The target is a polymerase beta nucleotidyltransferase domain-containing protein.

Target sequence: MKSKSTVYESSLELLKDVARDVFKGENVTVILFGSRGRGDYLETSDMDVGILSKGEVDKSKITLFRERIENSNMPYKVDVVDLSQASKEFTQVVLKEGVIIWES

Starting minibinder: PNEIAKLFPEKGAFKRFVLGFLKKAEDLLKEHKKADKKKRKKLAEKIRKNFDAALEAVGQYIFSNNKNKKQYKKVFRAINKVYDDAEKIIRQ

In silico complex, binder last:
Amino acid sequence: MKSKSTVYESSLELLKDVARDVFKGENVTVILFGSRGRGDYLETSDMDVGILSKGEVDKSKITLFRERIENSNMPYKVDVVDLSQASKEFTQVVLKEGVIIWES
Amino acid sequence: PNEIAKLFPEKGAFKRFVLGFLKKAEDLLKEHKKADKKKRKKLAEKIRKNFDAALEAVGQYIFSNNKNKKQYKKVFRAINKVYDDAEKIIRQ
Repeated sequence: MKSKSTVYESSLELLKDVARDVFKGENVTVILFGSRGRGDYLETSDMDVGILSKGEVDKSKITLFRERIENSNMPYKVDVVDLSQASKEFTQVVLKEGVIIWES
Repeated sequence: PNEIAKLFPEKGAFKRFVLGFLKKAEDLLKEHKKADKKKRKKLAEKIRKNFDAALEAVGQYIFSNNKNKKQYKKVFRAINKVYDDAEKIIRQ
């Protein structure tokens, strides 16, 4: 049960807060995917995050997002994927298995 | 091993508390290697609980606005690596 780890819950809140701060004014959806999105994660699993842009996004915002996470209290490794640079097949997997954590 | 101990920015009760869990996990891993398959399942559960406790303690410490955040993030990630390696052994 995910409710056992307060560190994971705090990490999700932090991820949402950083996404809101960085991407406000942008037209993006931020998605937690991979094992943590599916719910079959190990306590050791990384956090896989996809950024889906619905239009033009300032690519420097994605770099800023990575930097803000690395400079934060985030204890887990966060892998950020720019879905505009991914295959349509991979993006469909992310959308199917992922959980939206922030949307403009 | 003691490599994680070297990463702690401070000595004291908190360091000993976290290392206590890691020591217990290490000892249980030695027992797991000697145990029959029936006992291995129970030992694996205990090993996971000790690693989970260590990660929770360090993670909570990071979120309490401790000024050594970078160093404690390194501790967390080092424990995570050791735990991940241990999981490959105990899930067999």

All structures and binding changes described here are computational predictions, not experimental observations.

The first mutant is K39E+D52N+N80L. In the starting binder, K39 has no steady target contact, D52 lies near the like-charged target E43, and N80 rests against target T44. The mutant is predicted to outperform the starting design and becomes the parent sequence. N52 only grazes target E43, L80 still meets target T44, and binder R77 loses its salt bridge to target E70. Relief of charge repulsion and more hydrophobic packing may both contribute.

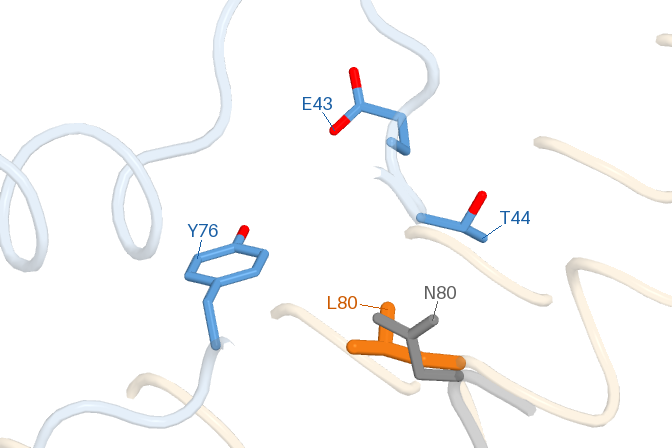
N80L beside target E43, T44 and Y76, with the old side chain gray, the new one orange and target residues blue. Throughout, dashed lines are the polar contacts of just the one model drawn; the text goes by what most predictions agree on, which may be fewer bonds.

E56N+Q60I+Y83F alters two helix 3 residues that hydrogen-bond to target T6, with E56 also bonding to target S5, and a helix 4 tyrosine lying against target E43 and T44. The predicted consequence is a large loss of binding. No reliable pose emerges, but isoleucine has no side-chain hydrogen bond to offer, and asparagine may be too short.

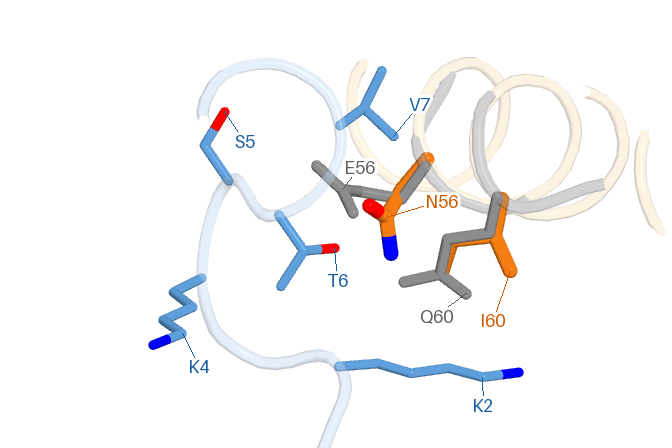
E56N and Q60I with target K2, K4, S5, T6 and V7.

E56D+F63L+F76W shortens E56 and replaces two rings: F63 contacts target S10, S11, L14, N73 and P75, while F76 contacts target V7, P75 and Y76. Relative to the parent sequence, computed binding deteriorates sharply. Without a dependable structure, lost reach at 56 and crowding at 76 are only possibilities.

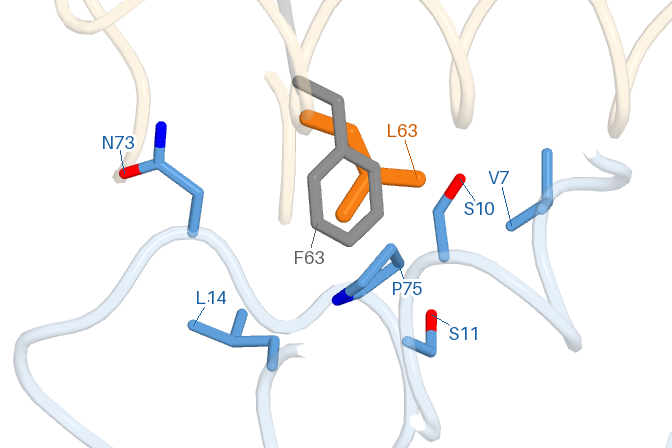
F63L among target V7, S10, S11, L14, N73 and P75.

Q60E+F76H+D84E changes the F76 ring along with the hydrogen-bond partners of target T6 (binder Q60) and target T44 (binder D84). In the model, it performs far worse than the parent sequence and finds no settled pose. Histidine may be too polar for the patch around target V7 and P75, though either glutamate could also hurt.

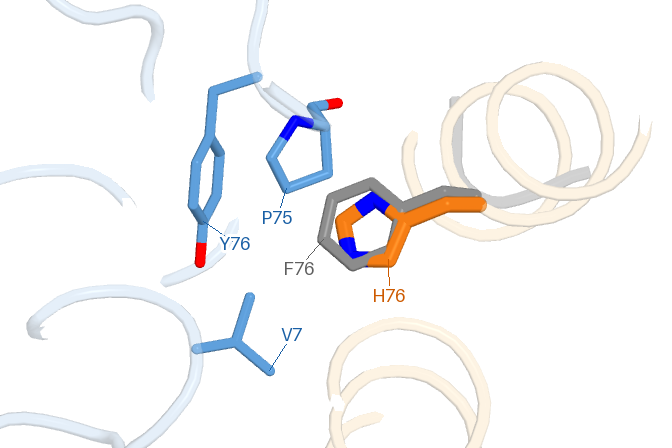
F76H with target V7, P75 and Y76.

N52D+L80N restores two starting residues, where N52 skims target E43 and L80 touches target T44. With these changes, we expect looser binding. D52 again faces a like charge, and N80 keeps the threonine contact. Since E39 stays, at least one of the first mutant's two interface changes appears useful.

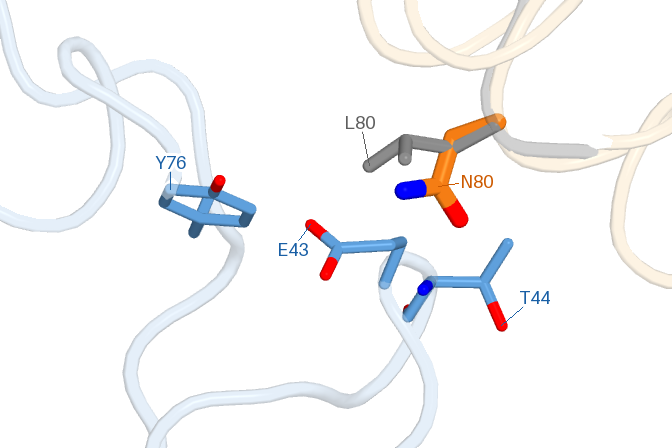
L80N with target E43, T44 and Y76.

E3G+E45K+L80F combines two positions lacking steady contacts with the leucine on target T44. Upon these changes, the complex is predicted to form less readily. F80 additionally reaches target Y76, but binder R77 loses its hydrogen bond to that residue's backbone, suggesting that the ring disturbs its neighbor.

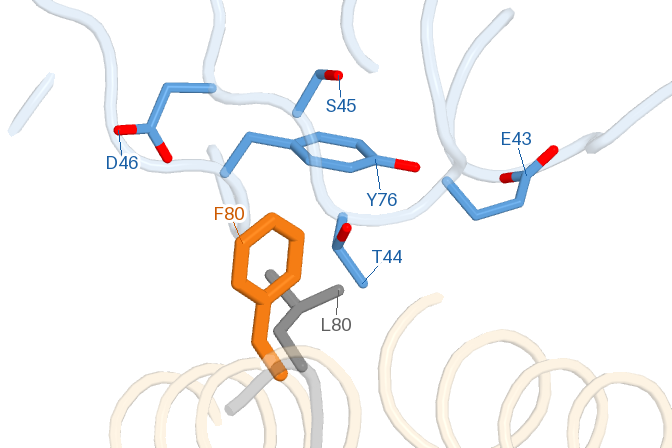
L80F with target E43, T44, S45, D46 and Y76.

F21L+F63L replaces a helix 2 ring with no lasting target contact and the helix 3 ring by target L14 and P75. Its modelled binding underperforms the parent sequence. L63 touches only target V7 and P75, while binder Q60 and I62 gain contacts. The interface offers no clear explanation; F21L may weaken the binder's own fold.

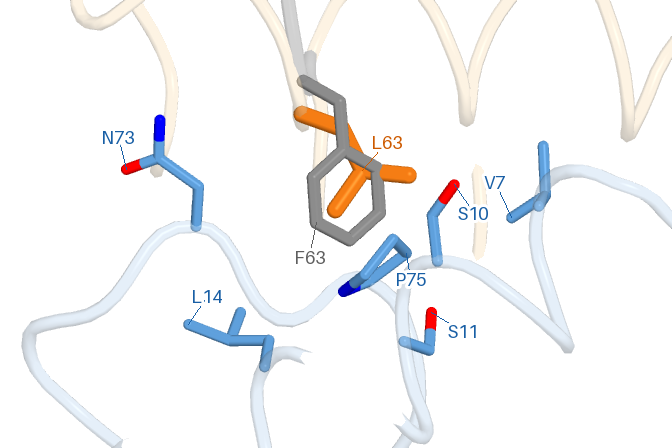
F63L with target V7, S10, S11, L14, N73 and P75.

In G59E+N66L, the old helix 3 glycine brushes target V7, and the loop asparagine brushes target N73. The computed result is a large loss, with no trustworthy pose. Glycine may let helix 3 approach the target more closely than a side chain would allow.

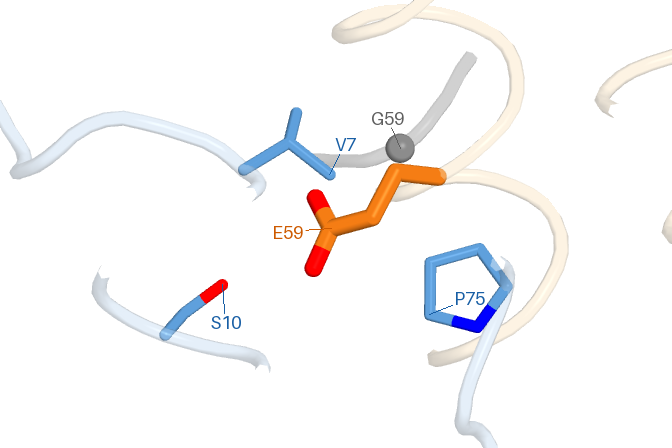
G59E with target V7, S10 and P75.

E56L+K69R+R77Q alters three hydrogen-bonding residues: E56 bonds to target S5 and T6, K69 to the backbone of target N71, and R77 to the backbone of target M74, P75 and Y76. Predicted binding deteriorates. R69 bonds to target N73, but L56 scarcely reaches target V7, Q77 keeps only the bond to target P75, and binder Q60 releases target T6. The thinner hydrogen-bond network is the likely cost.

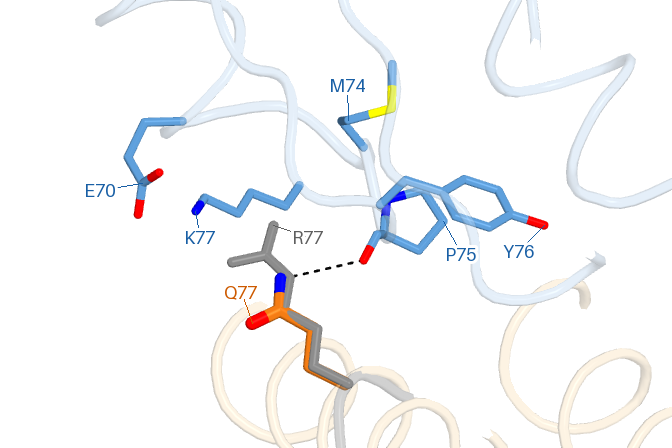
R77Q with target E70, M74, P75, Y76 and K77.

N52Y+G59L+L80V enlarges two residues that lightly touch target E43 and V7, respectively, and shrinks the one on target T44. It is predicted to perform far worse than the parent sequence and cannot be placed reliably. Crowding at 59 is again plausible, but is not isolated.

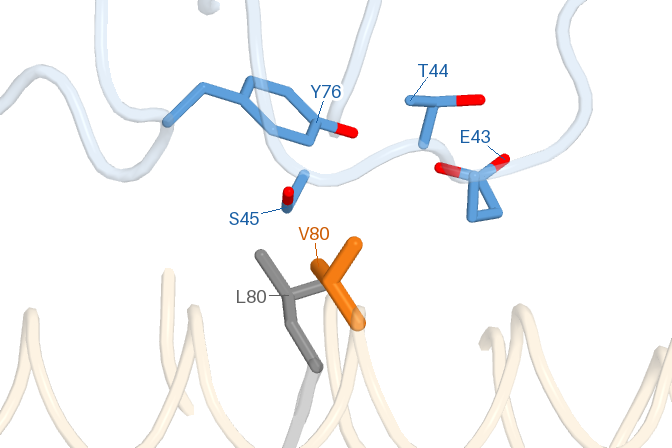
L80V with target E43, T44, S45 and Y76.

K73R+L80P changes helix 4, where K73 bonds to the backbone of target E70 and S72, and L80 meets target T44. If we introduce both, the model gives looser binding. R73 keeps those bonds, adding one to the target M74 backbone and a salt bridge to target E70. P80 still touches target T44, but binder Y83 leaves target E43. Proline probably distorts the helix enough to outweigh the additions.

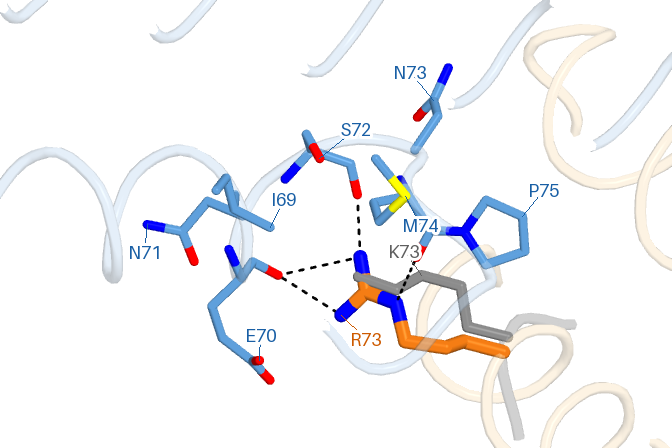
K73R beside target residues I69 through P75.

G59S+L80Q+Y83R replaces the glycine near target V7 and two residues on target T44, of which Y83 also contacts target E43. The modelled complex forms far less readily, and its pose is uncertain. Even serine may be too large at 59, or the ring at 83 may be missed.

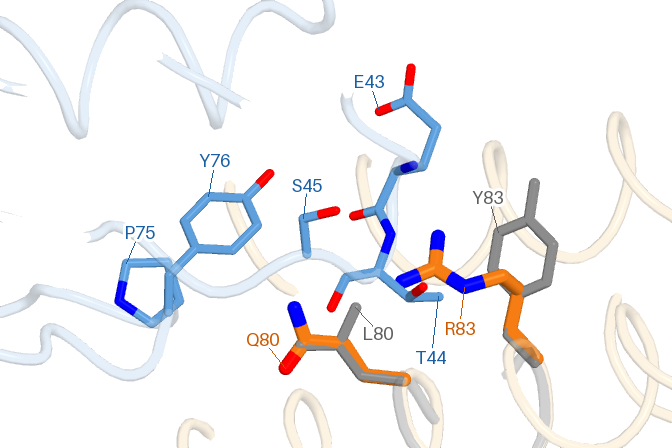
L80Q and Y83R, laid onto the earlier design's pose, with target E43, T44, S45, P75 and Y76.

F63L+L80Q+D84A changes the ring by target L14 and P75 and two residues on target T44, including D84, which hydrogen-bonds to it. Its predicted binding outperforms the parent sequence, and all three changes carry forward. L63 sits against target V7, S10 and P75; binder Q60 gains packing with target V7, and binder I62 gains a backbone bond to target N73 and contact with target P75. Q80 bonds to the target E43 backbone, and both Q80 and A84 touch target T44. This refitting may outweigh the lost bonds from binder D84 and from binder E56 to the target T6 backbone. F63L and L80Q also appear in losing mutants, so the credit belongs to the combination.

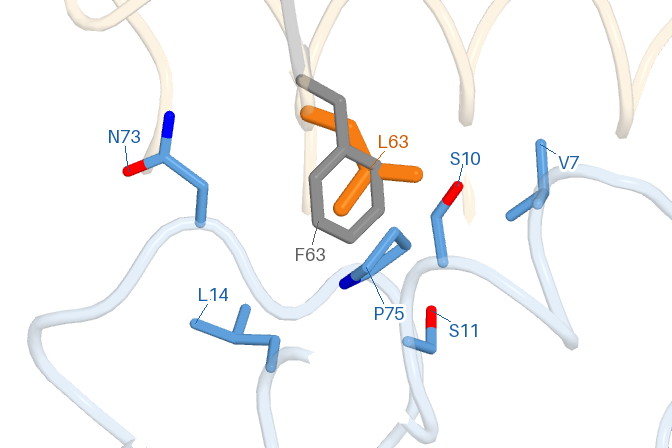
F63L beside target V7, S10, S11, L14, N73 and P75.

L55A+L63I+R91V alters the new leucine and two marginal contacts, L55 with target V7 and E43, and R91 with target L42. The predicted effect is a large loss. A55 and V91 lose steady contact, while I63 gives up target S10 and gains a backbone bond to target N73. These modest shifts hardly explain the drop; poorer packing within the binder might.

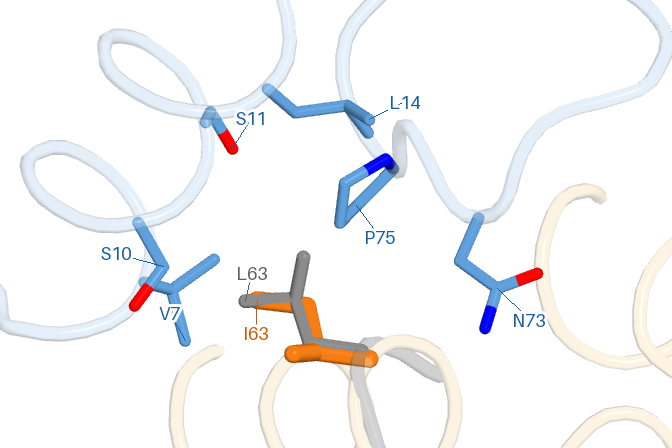
L63I with target V7, S10, S11, L14, N73 and P75.

In N52D+K69F+Y83E, the old N52 skims target E43, K69 bonds to target N71 and N73, and Y83 covers target E43 and T44. Computed binding deteriorates greatly. F69 lies against target S72 and N73 without hydrogen bonds, and binder I62, N65 and N66 lose theirs to target N73, although binder L63 gains one. E83 retains only target T44. The disrupted network and two added acids near target E43 are both plausible causes.

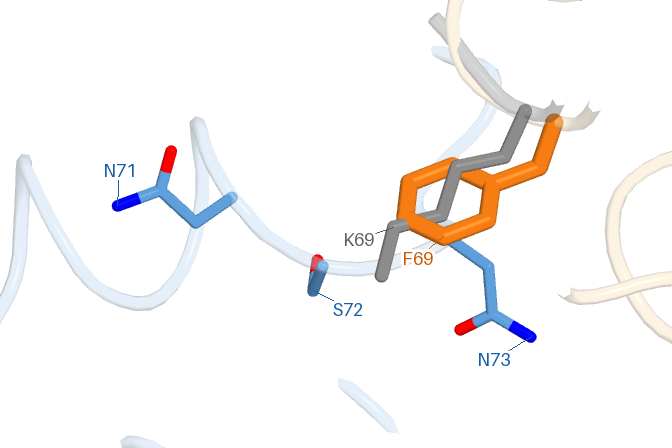
K69F with target N71, S72 and N73.

Q60S+I62W changes a glutamine contacting target T6 and V7 and an isoleucine fitted against target N73 and P75. The mutant is predicted to fare far worse than the parent sequence, with no credible pose. Serine may fall short of target T6, and tryptophan may not fit.

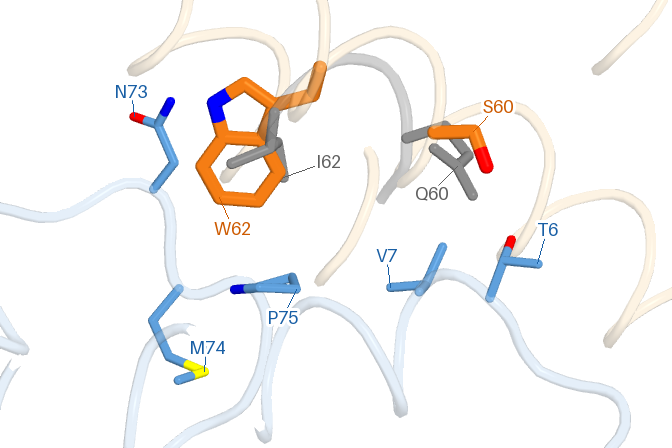
I62W and Q60S with target T6, V7, N73, M74 and P75.

I62M+Y83M+A84L replaces that same isoleucine, the tyrosine on target E43 and T44, and the alanine on target T44. With these in place, we expect much looser binding. M62 keeps its backbone bond but loses packing with target N73, and binder K69 loses its bond to that residue. M83 and L84 touch only target T44. Flexible methionines may fit less snugly than the residues they replace.

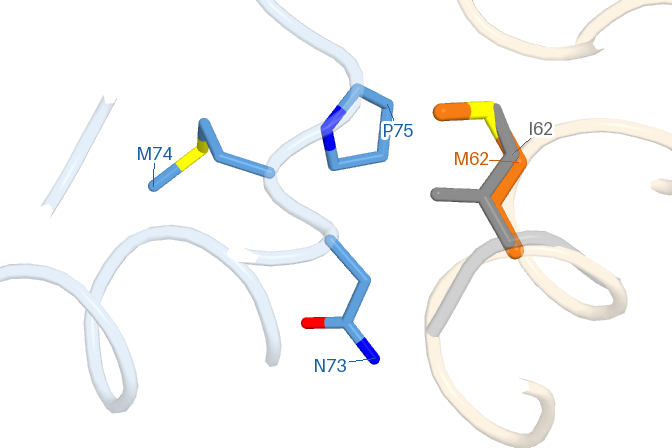
I62M with target N73, M74 and P75.

I62S+N66E alters two hydrogen-bond partners of target N73, with I62 also resting on target P75. The complex is predicted to form far less readily, and no pose is convincing. Serine probably sacrifices packing, while glutamate cannot donate a side-chain hydrogen bond as asparagine can.

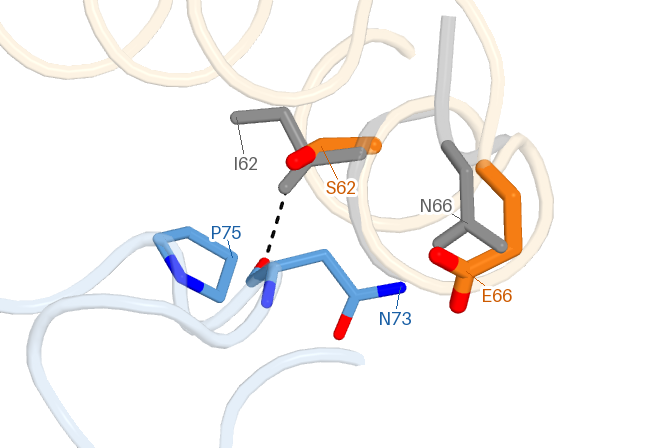
I62S and N66E with target N73 and P75.

P1S+N68D changes two loop residues without steady target contacts. Its modelled binding outperforms the parent sequence, and both changes are kept. Neither new residue engages the target, so contacts do not explain the gain.

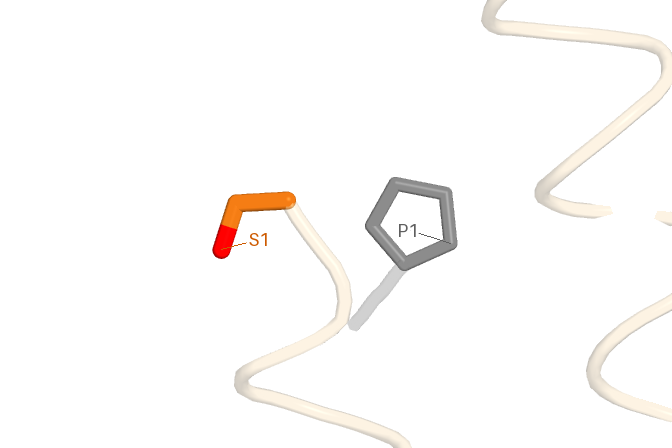
P1S, with the old binder laid onto the new pose and no target residue close enough to draw.

The best design carries P1S+K39E+D52N+F63L+N68D+N80Q+D84A. It has a confidently modelled interface and is predicted to bind far better than the start.

Final sequence: SNEIAKLFPEKGAFKRFVLGFLKKAEDLLKEHKKADKKERKKLAEKIRKNFNAALEAVGQYILSNNKDKKQYKKVFRAIQKVYADAEKIIRQ

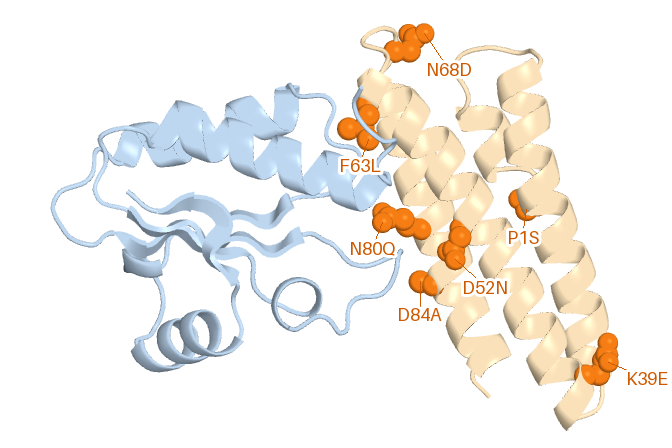
The final complex, with the target pale blue, the binder pale orange and side chains differing from the start as orange spheres.

The predictions favor a hydrophobic center of binder I62, L63 and F76 over target V7, P75 and Y76, surrounded by hydrogen bonds, many to the target's backbone. Long polar side chains at binder E56 and Q60 reach the target segment from S5 to V7. Binder K69, K73 and R77 supply donors along target E70 to Y76, while binder N66 and the backbones of I62 and N65 hold target N73. Near target E43 and T44, the favored binder residues are uncharged: N52, Q80, aromatic Y83 and small A84.

They also favor keeping glycine at binder position 59 and avoiding shorter side chains at 56, 60 and 77, replacements for I62 or F76, acids at 52 and 83, and proline or phenylalanine at 80. Every mutant combines changes, so each of these single-position preferences remains an inference.